Nanobody variants against UPF0235 protein F2940_03195 from an Actinomycetota bacterium

Target sequence: MNDPHLWWEGTATGMNLFVRVVPGAKKSEIAAITAEYVRIRLHAQAVEGQANAELLRFIAQWCNVRKSAVSLVNGEHARLKKVAIDGLYCPPDTTMF

Starting nanobody, numbered sequentially along the chain: QVQLVESGGGLVQPGGSLRLSCVASGFTISKYFTNWFRQAPGKEREFVAGVWGRRAFTYYADSVKGRFTVSRDDAKNTVYLQMNSLKPEDTGVYYCKRYGRRSPEPLWGQGTQVTVSS

Backbone model:
């Protein structure tokens, strides 16, 4: 079994990331990492399309992958989202920020 | 040869403490995402705690929060798990796992037994 209590999981083509978003921030940044999710503050208004676009842009930048490698798999809750990243099998070192 | 070796397990009474070590050989531990897992008899391996990156971000399963502390000594190429206030339900084999980055293959240690019993 994969690591269901981690804020990320491996897939056949890369990984999934479990994210809680806080929109309306002055800059986009990783705010906290827990066993269940990454909390990300987003420089975007609390409008679903704007927040989602900024989230995917920020994750692509953070992971150093093309925007096309990052996609929203689902958002079962307004705050909790599942994001797929192709070609990266574990989270990057945060020192890249 | 690339490997992880766990040590420091043993028999301890409830409320006791143990410190586990995970020594890396053949690679630099701080460049990788490293987690502790445990497996009790008859159960699936479950996540316990992890450390990640040069700044050593740490994170924990809810069941061990406040009782366990993960840390890393880069000079010794070692990740530690300090376990305090141990309970019988903490009994199991404890493993460390190094994740792959641009390839999928993880590296596992052999495990170290922790037994918490009266």
């Amino acid at each position: 079994m994969n690591d269901p209590h981690l804020w990320w999981e491996g897939t056949a083509t890369g990984m999934n990331l479990f994210v809680r978003v806080v929109p309306g921030a002055k800059k986009s940044e990783i705010a906290a990492i827990t066993a269940e999710y990454v909390r990300i503050r987003l420089h975007a208004q609390a409008v679903e399309g704007q927040a989602n676009a900024e989230l995917l842009r920020f994750i692509a930048q953070w992971c150093n992958v093309r925007k096309s490698a990052v996609s929203l798999v689902n958002g079962e809750h307004a705050r909790l989202k599942k994001v797929a990243i192709d070609g990266l099998y574990c989270p990057p070192d945060t020192t890249m920020f | 040869q690339v490997q992880l070796v766990e040590s420091g397990g043993g028999l301890v009474q409830p409320g006791g403490s143990l410190r586990l070590s995970c020594v890396a050989s053949g690679f630099t531990i701080s460049k990788y995402f490293t987690n502790w897992f445990r497996q009790a008899p008859g159960k699936e391996r479950e996540f316990v705690a992890g450390v990640w990156g040069r700044r050593a971000f740490t994170y924990y399963a809810d069941s061990v929060k406040g009782r366990f502390t993960v840390s890393r000594d880069d000079a010794k190429n070692t990740v530690y798990l300090q376990m305090n206030s141990l309970k019988p339900e903490d009994t199991g084999v404890y493993y460390c796992k190094r994740y792959g980055r641009r390839s999928p293959e993880p590296l596992w240690g052999q495990g170290t037994q922790v037994t918490v019993s009266s």

All structures were computed, and each effect came from comparing predicted interfaces rather than from measurement.

1. P104V, in CDR3 of the starting design, was predicted to diminish binding. The proline had rested against target Y89, and with valine the variant could not be placed reliably on the target. Proline restricts the backbone, so it may have helped hold the loop in shape as well as supplying a contact. The starting design remained the template.

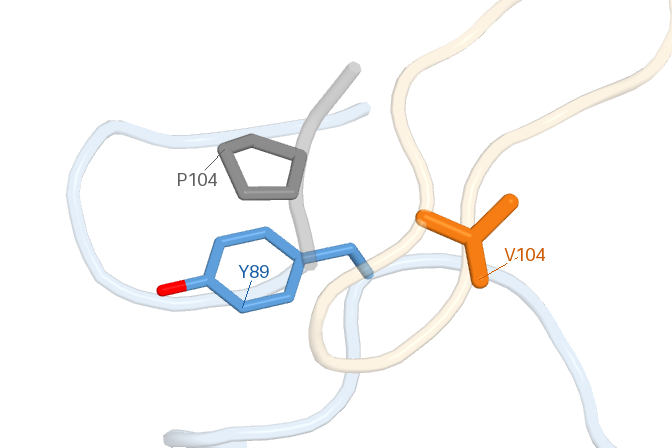
Close-up of P104V near target Y89, with the variant laid onto the earlier pose, the old side chain in gray, the new one in orange and target residues in blue. In every panel, a dashed line is a polar contact in that particular model; only those that persist from model to model count as bonds in the text.

2. With G100R in CDR3, predicted binding was unchanged. Glycine had only grazed target Y89 and C90, and the much longer arginine did no more, while binder R102 lost its contact with target L88. The added charge apparently found no partner, and the mutation was not kept.

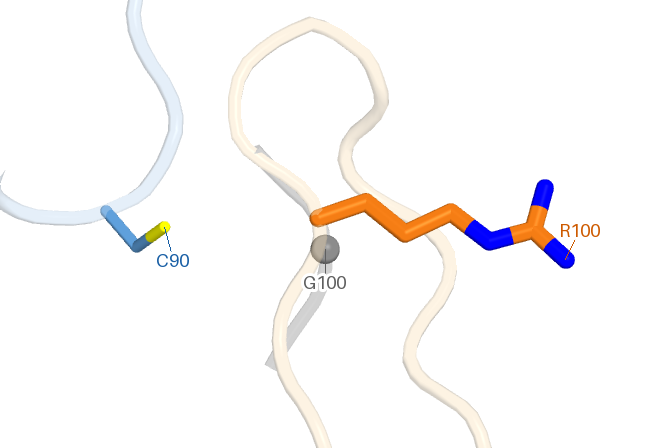
Close-up of G100R with target C90.

3. F57Q, in CDR2, was predicted to be neutral. The phenylalanine had no consistent contact with the target, and the glutamine just brushed target I33. Nearby, binder Y59 gained a contact with target H5. The aromatic ring seemed to contribute little in this pose, and the template stayed as it was.

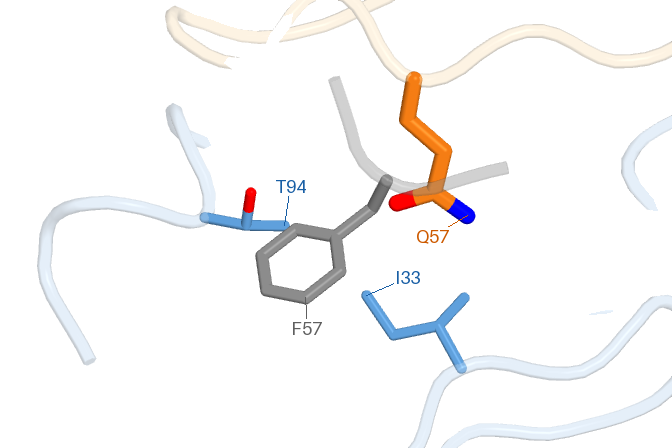
Close-up of F57Q with target I33 and T94.

4. G100K left computed binding about the same. Like glycine and arginine at this CDR3 position, lysine made only glancing contact with target Y89 and C90. Binder F57 picked up target I33, while binder R102 let go of target L88. The site evidently had room for a long, positive side chain but little use for one, so glycine stayed.

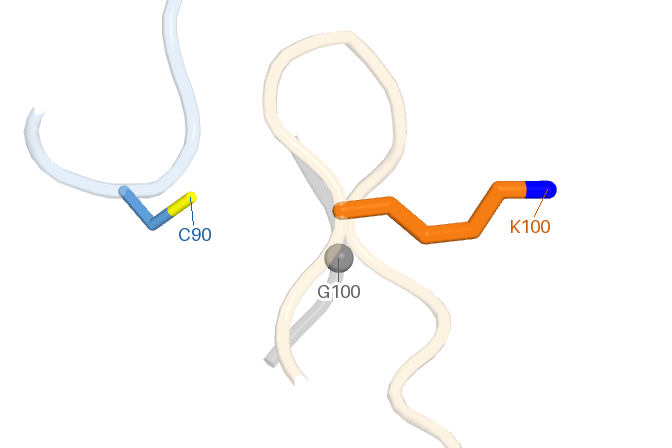
Close-up of G100K with target C90.

5. The CDR3 mutation R101K had no appreciable predicted effect. Both residues lay against target C90 and formed a backbone-to-backbone hydrogen bond with target Y89. Such a bond does not need a particular side chain, which probably made this conservative exchange easy to accommodate. It was not carried forward.

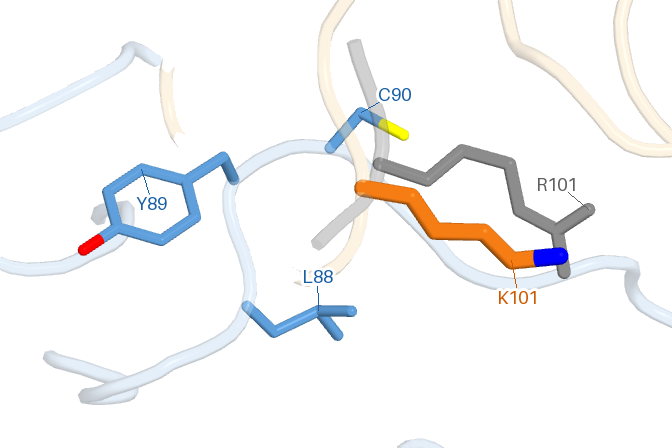
Close-up of R101K with target L88, Y89 and C90.

6. Computed binding went down with Y59G in CDR2. The tyrosine had made no lasting contact with the target, yet the glycine variant gave no trustworthy model of the complex, so the contacts did not explain the result. Glycine removes the side chain and frees the backbone, which might have unsettled this part of the binder. Y59 was retained.

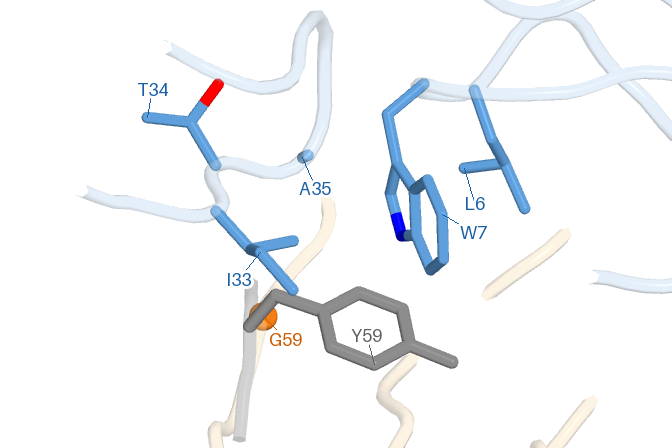
Close-up of Y59G with target L6, W7, I33, T34 and A35.

7. R54S, also in CDR2, was predicted to leave binding unchanged. Arginine had hydrogen-bonded to target D93 through its backbone and leaned on target T95. Serine kept the backbone bond and gave up T95, but added a side-chain hydrogen bond to D93. The gain and the loss may have cancelled, and the template kept its arginine.

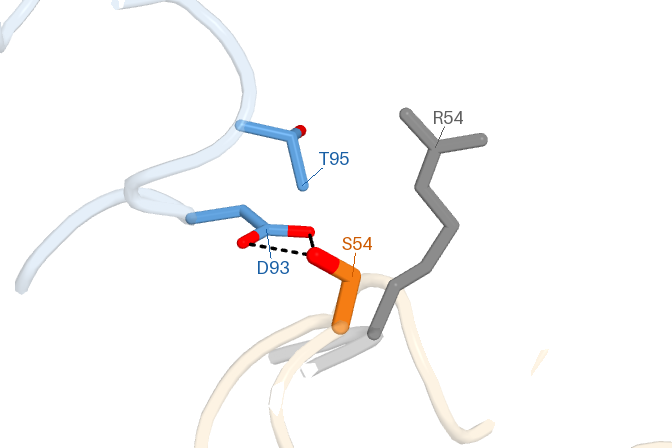
Close-up of R54S with target D93 and T95.

8. For Y99V in CDR3, the predicted effect was negligible. Tyrosine had hydrogen-bonded to target D3 and made close contact with both D3 and W8, whereas valine only skimmed target D3, W8, Y89 and C90. The ring and its hydroxyl thus appeared dispensable in this template, at least when a small hydrophobic residue replaced them. The mutation was not adopted.

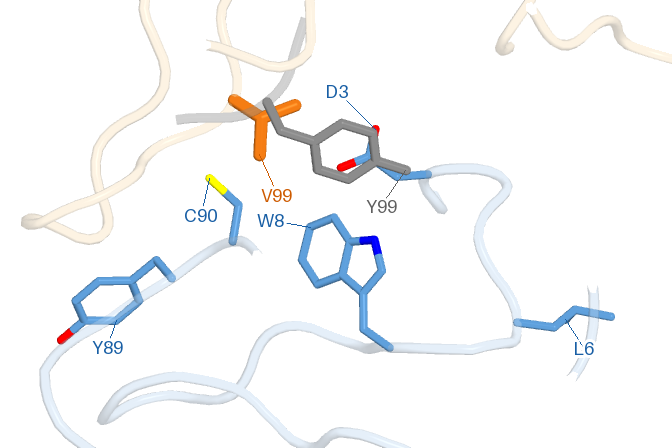
Close-up of Y99V with target D3, L6, W8, Y89 and C90.

9. Y32A, in CDR1, was predicted to boost binding. Neither tyrosine nor alanine touched the target consistently, and the new contacts arose in CDR2: binder W52 reached target I30, and binder F57 settled against target I30 and A32. Removing the bulky ring may have let the loops sit more closely against this hydrophobic stretch of target strand. The Y32A variant became the template.

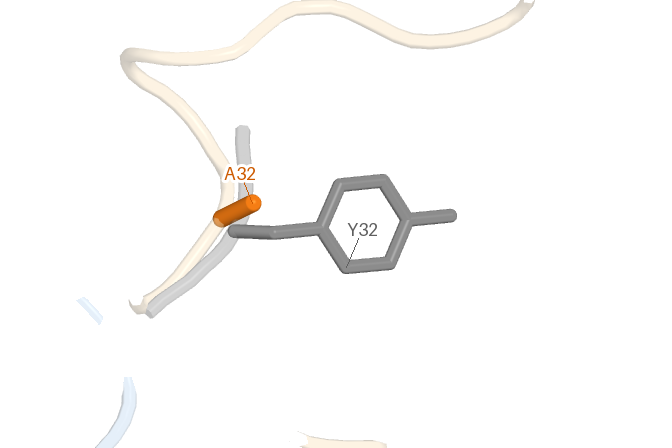
Close-up of Y32A, with no target residue near enough to be drawn.

10. Predicted binding was reduced by F33Y in CDR1. Phenylalanine had nestled among target W7, W8, C90 and P91, and tyrosine kept all but W7. Binder F47 lost target L6, and binder W52 lost both target I30 and its hydrogen bond to the backbone of target P91. In return, binder Y99 met and hydrogen-bonded to target H5, and binder R102 bonded to the backbone of target N64. The extra hydroxyl probably fitted poorly in this nonpolar patch and shifted the binder. The template was unchanged.

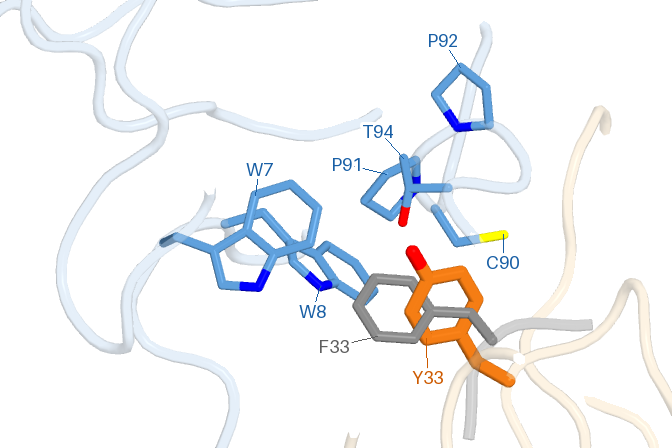
Close-up of F33Y with target W7, W8, C90, P91, P92 and T94.

11. Y59D was predicted to be deleterious. In the current template this CDR2 tyrosine lay across target W7, I33 and T34, whereas aspartate only brushed target H5. Binder F47 lost target L6 and binder W52 lost target I30 and W62, although binder R102 gained a hydrogen bond to the backbone of target N64. Together with Y59G, this suggested that the position needed a large side chain to support or cover a mostly hydrophobic surface. Tyrosine stayed.

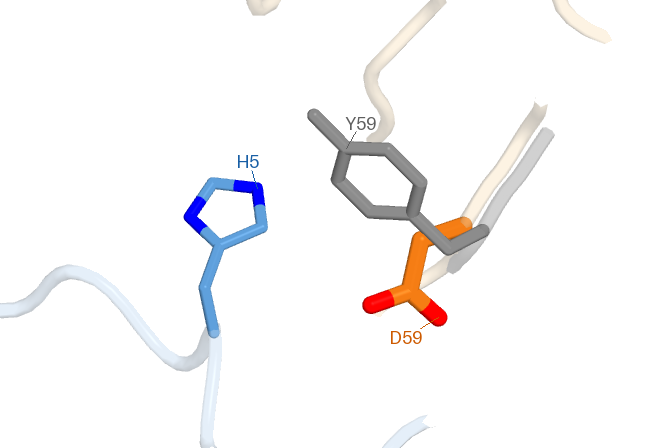
Close-up of Y59D with target H5, the old binder laid onto the new pose.

12. With Y99D in CDR3, computed binding fell sharply. The tyrosine had been sitting against target W8 and C90, and the aspartate variant could not be positioned with any certainty. Valine had been tolerated here, though in the earlier template, so loss of the ring was unlikely to be the whole cause. A negative charge beside hydrophobic W8, and near acidic target D3, was the more plausible problem. The mutation was discarded.

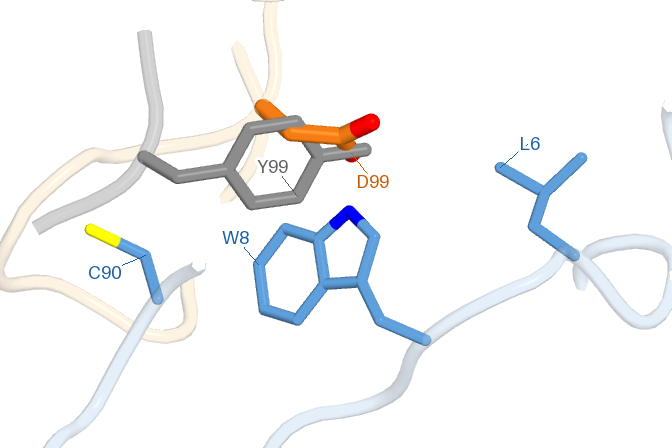
Close-up of Y99D with target L6, W8 and C90.

13. The predicted effect of N35P, at the end of CDR1, was negative. Asparagine had made slight contact with target L6, and proline made none that persisted. Binder W52 also lost its hydrogen bond to the backbone of target P91. Proline lacks a backbone NH and suits strands poorly, so it may have distorted the structure supporting the loops. N35 was kept.

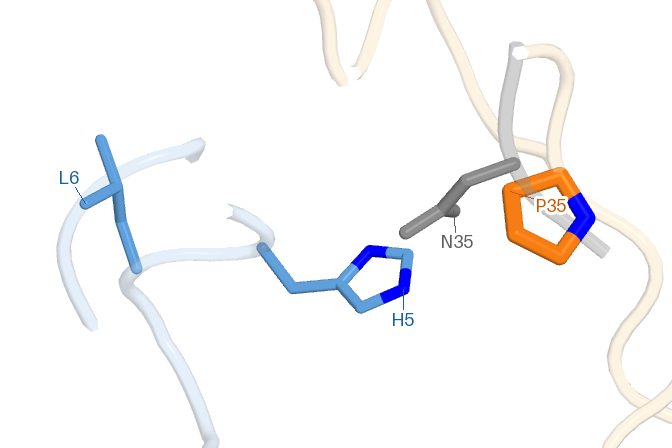
Close-up of N35P with target H5 and L6.

14. R101Y was predicted to be neutral. Tyrosine reproduced the contacts of this CDR3 arginine with target L88, C90 and P92, along with the backbone hydrogen bond to target Y89. Elsewhere, binder R102 bonded to the backbone of target N64, while binder W52 and F57 lost target I30 and F57 also lost target A32. A positive charge did not seem necessary at position 101, and the template stood.

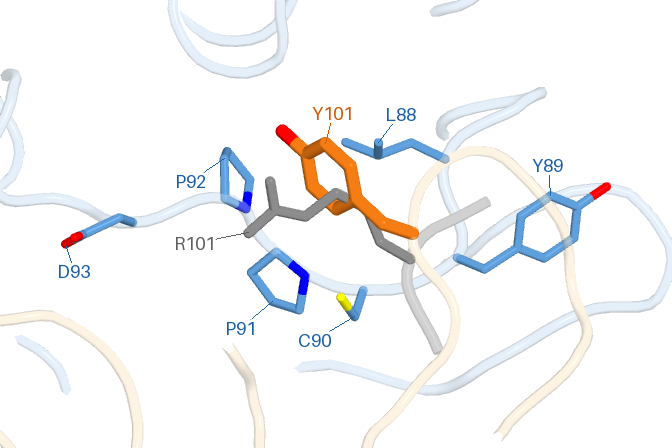
Close-up of R101Y with target L88, Y89, C90, P91, P92 and D93.

15. Predicted binding was improved by W52Y in CDR2. Tryptophan had contacted target W7, I30, I33, W62, P91 and P92 and hydrogen-bonded to the backbone of P91. Tyrosine still fitted against W7, I33, W62 and P91, but now formed hydrogen bonds to W62 and to the backbone of P92. A smaller ring with a hydroxyl that can both donate and accept probably suited this pocket better, even though binder R102 lost target L88. This variant, carrying Y32A and W52Y, became the template.

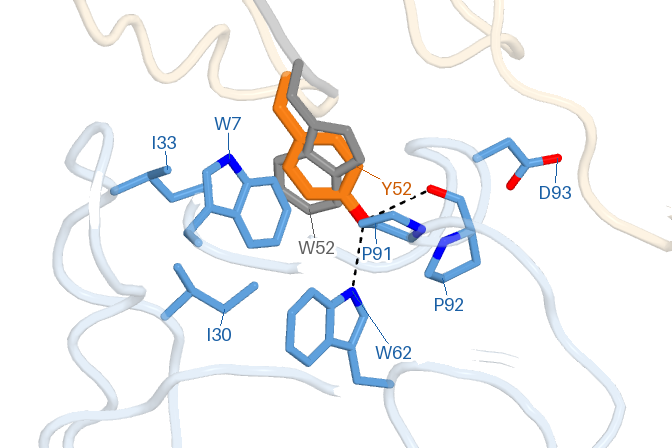
Close-up of W52Y with target W7, I30, I33, W62, P91, P92 and D93.

16. R102K, in CDR3, made no real difference to computed binding. Arginine had only fleeting contact with target G87 and Y89, and lysine had no regular contact at all. Binder F33 also slipped away from target C90. Position 102 appeared too peripheral for the choice between basic residues to matter, and arginine was retained.

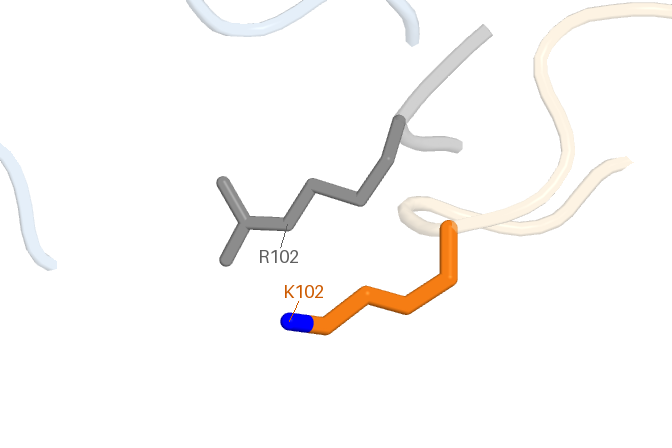
Close-up of R102K, the old binder laid onto the new pose, with no target residue near enough to be drawn.

17. Predicted binding held level with S103V in CDR3. Serine and valine each just reached target Y89. The added hydrophobic surface gained no firm contact, consistent with a position at the rim of the interface, and the mutation was not kept.

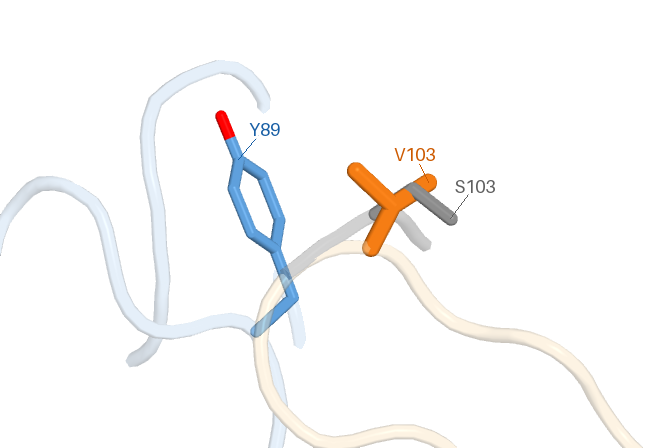
Close-up of S103V with target Y89.

18. The predicted effect of R101Q in CDR3 was neutral. In this template arginine formed a salt bridge with target D93, which glutamine lost while keeping the contacts with target L88, C90 and P92 and the backbone bond to target Y89. As with lysine and tyrosine, the backbone bond survived, suggesting that it counted for more than the charge. The template did not change.

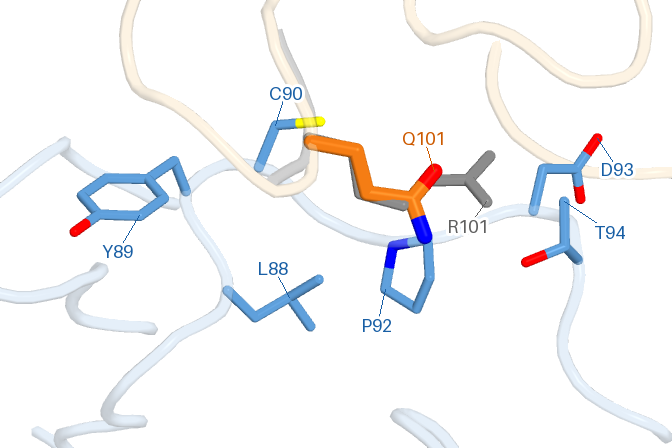
Close-up of R101Q with target L88, Y89, C90, P92, D93 and T94.

19. Computed binding went up with F33L in CDR1. Phenylalanine had touched target W7, W8, C90 and P91, and leucine kept only W8 and P91. Binder K31, however, came against target D93 and T95 and formed a backbone-to-backbone hydrogen bond with target T94, while binder P104 lost target Y89. The smaller nonpolar side chain may have let CDR1 approach the target's C-terminal loop, which would also fit the decline with the larger, more polar tyrosine. The mutation was carried forward.

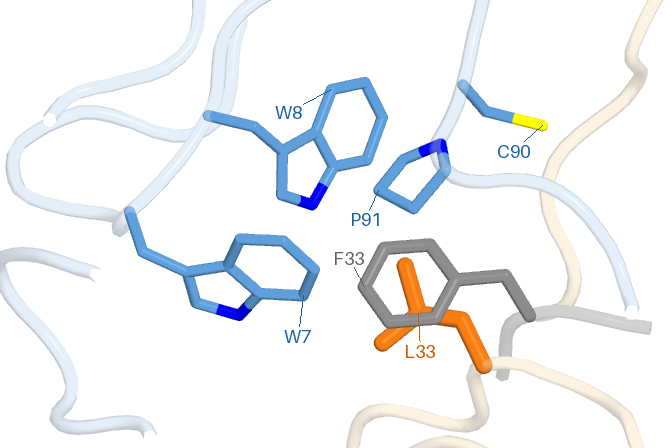
Close-up of F33L with target W7, W8, C90 and P91.

The best design overall combined Y32A, F33L and W52Y. Its interface was modelled with confidence, and its predicted binding was far better than that of the starting design.

Final sequence: QVQLVESGGGLVQPGGSLRLSCVASGFTISKALTNWFRQAPGKEREFVAGVYGRRAFTYYADSVKGRFTVSRDDAKNTVYLQMNSLKPEDTGVYYCKRYGRRSPEPLWGQGTQVTVSS

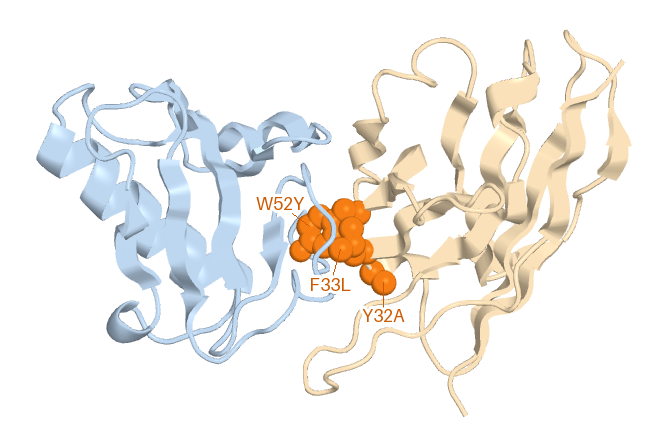
The whole final complex, with the target in pale blue, the binder in pale orange and the side chains that differ from the start as orange spheres.

The predictions favored a binder that covered the hydrophobic surface around target W7, W8, I33, W62 and P91 with closely fitting side chains. At binder position 33 they preferred leucine to either aromatic residue tried. At 52 they preferred tyrosine, which combined ring contacts with hydrogen bonds to target W62 and the P92 backbone. Position 59 did best with tyrosine, which in the final model bonded to target W7 and lay along I33, T34 and A35. Position 99 accepted tyrosine or valine beside target W8, and alanine was favored over tyrosine at 32, apparently through an indirect effect.

Around this core, binder K31, R54 and R55 made backbone hydrogen bonds to target T94 or F97, and binder F57 rested on target I30, A32, I33 and F97. Binder K97 and Y99 engaged target D3 through a salt bridge and a hydrogen bond, and framework F37 and F47 met target D3 and L6. Binder D62 remained close to the like charge of target E36, a pairing that no variant tested. Binder positions 54, 57 and 100 to 103 tolerated the replacements tried without a predicted gain, and added positive charge at 100 brought no benefit.

The predictions argued against aspartate at binder positions 59 and 99, glycine at 59, tyrosine at 33, proline at 35 and valine in place of P104. Overall they favored well-sized, uncharged side chains on the hydrophobic patch, with polar groups placed where the target offered them a partner.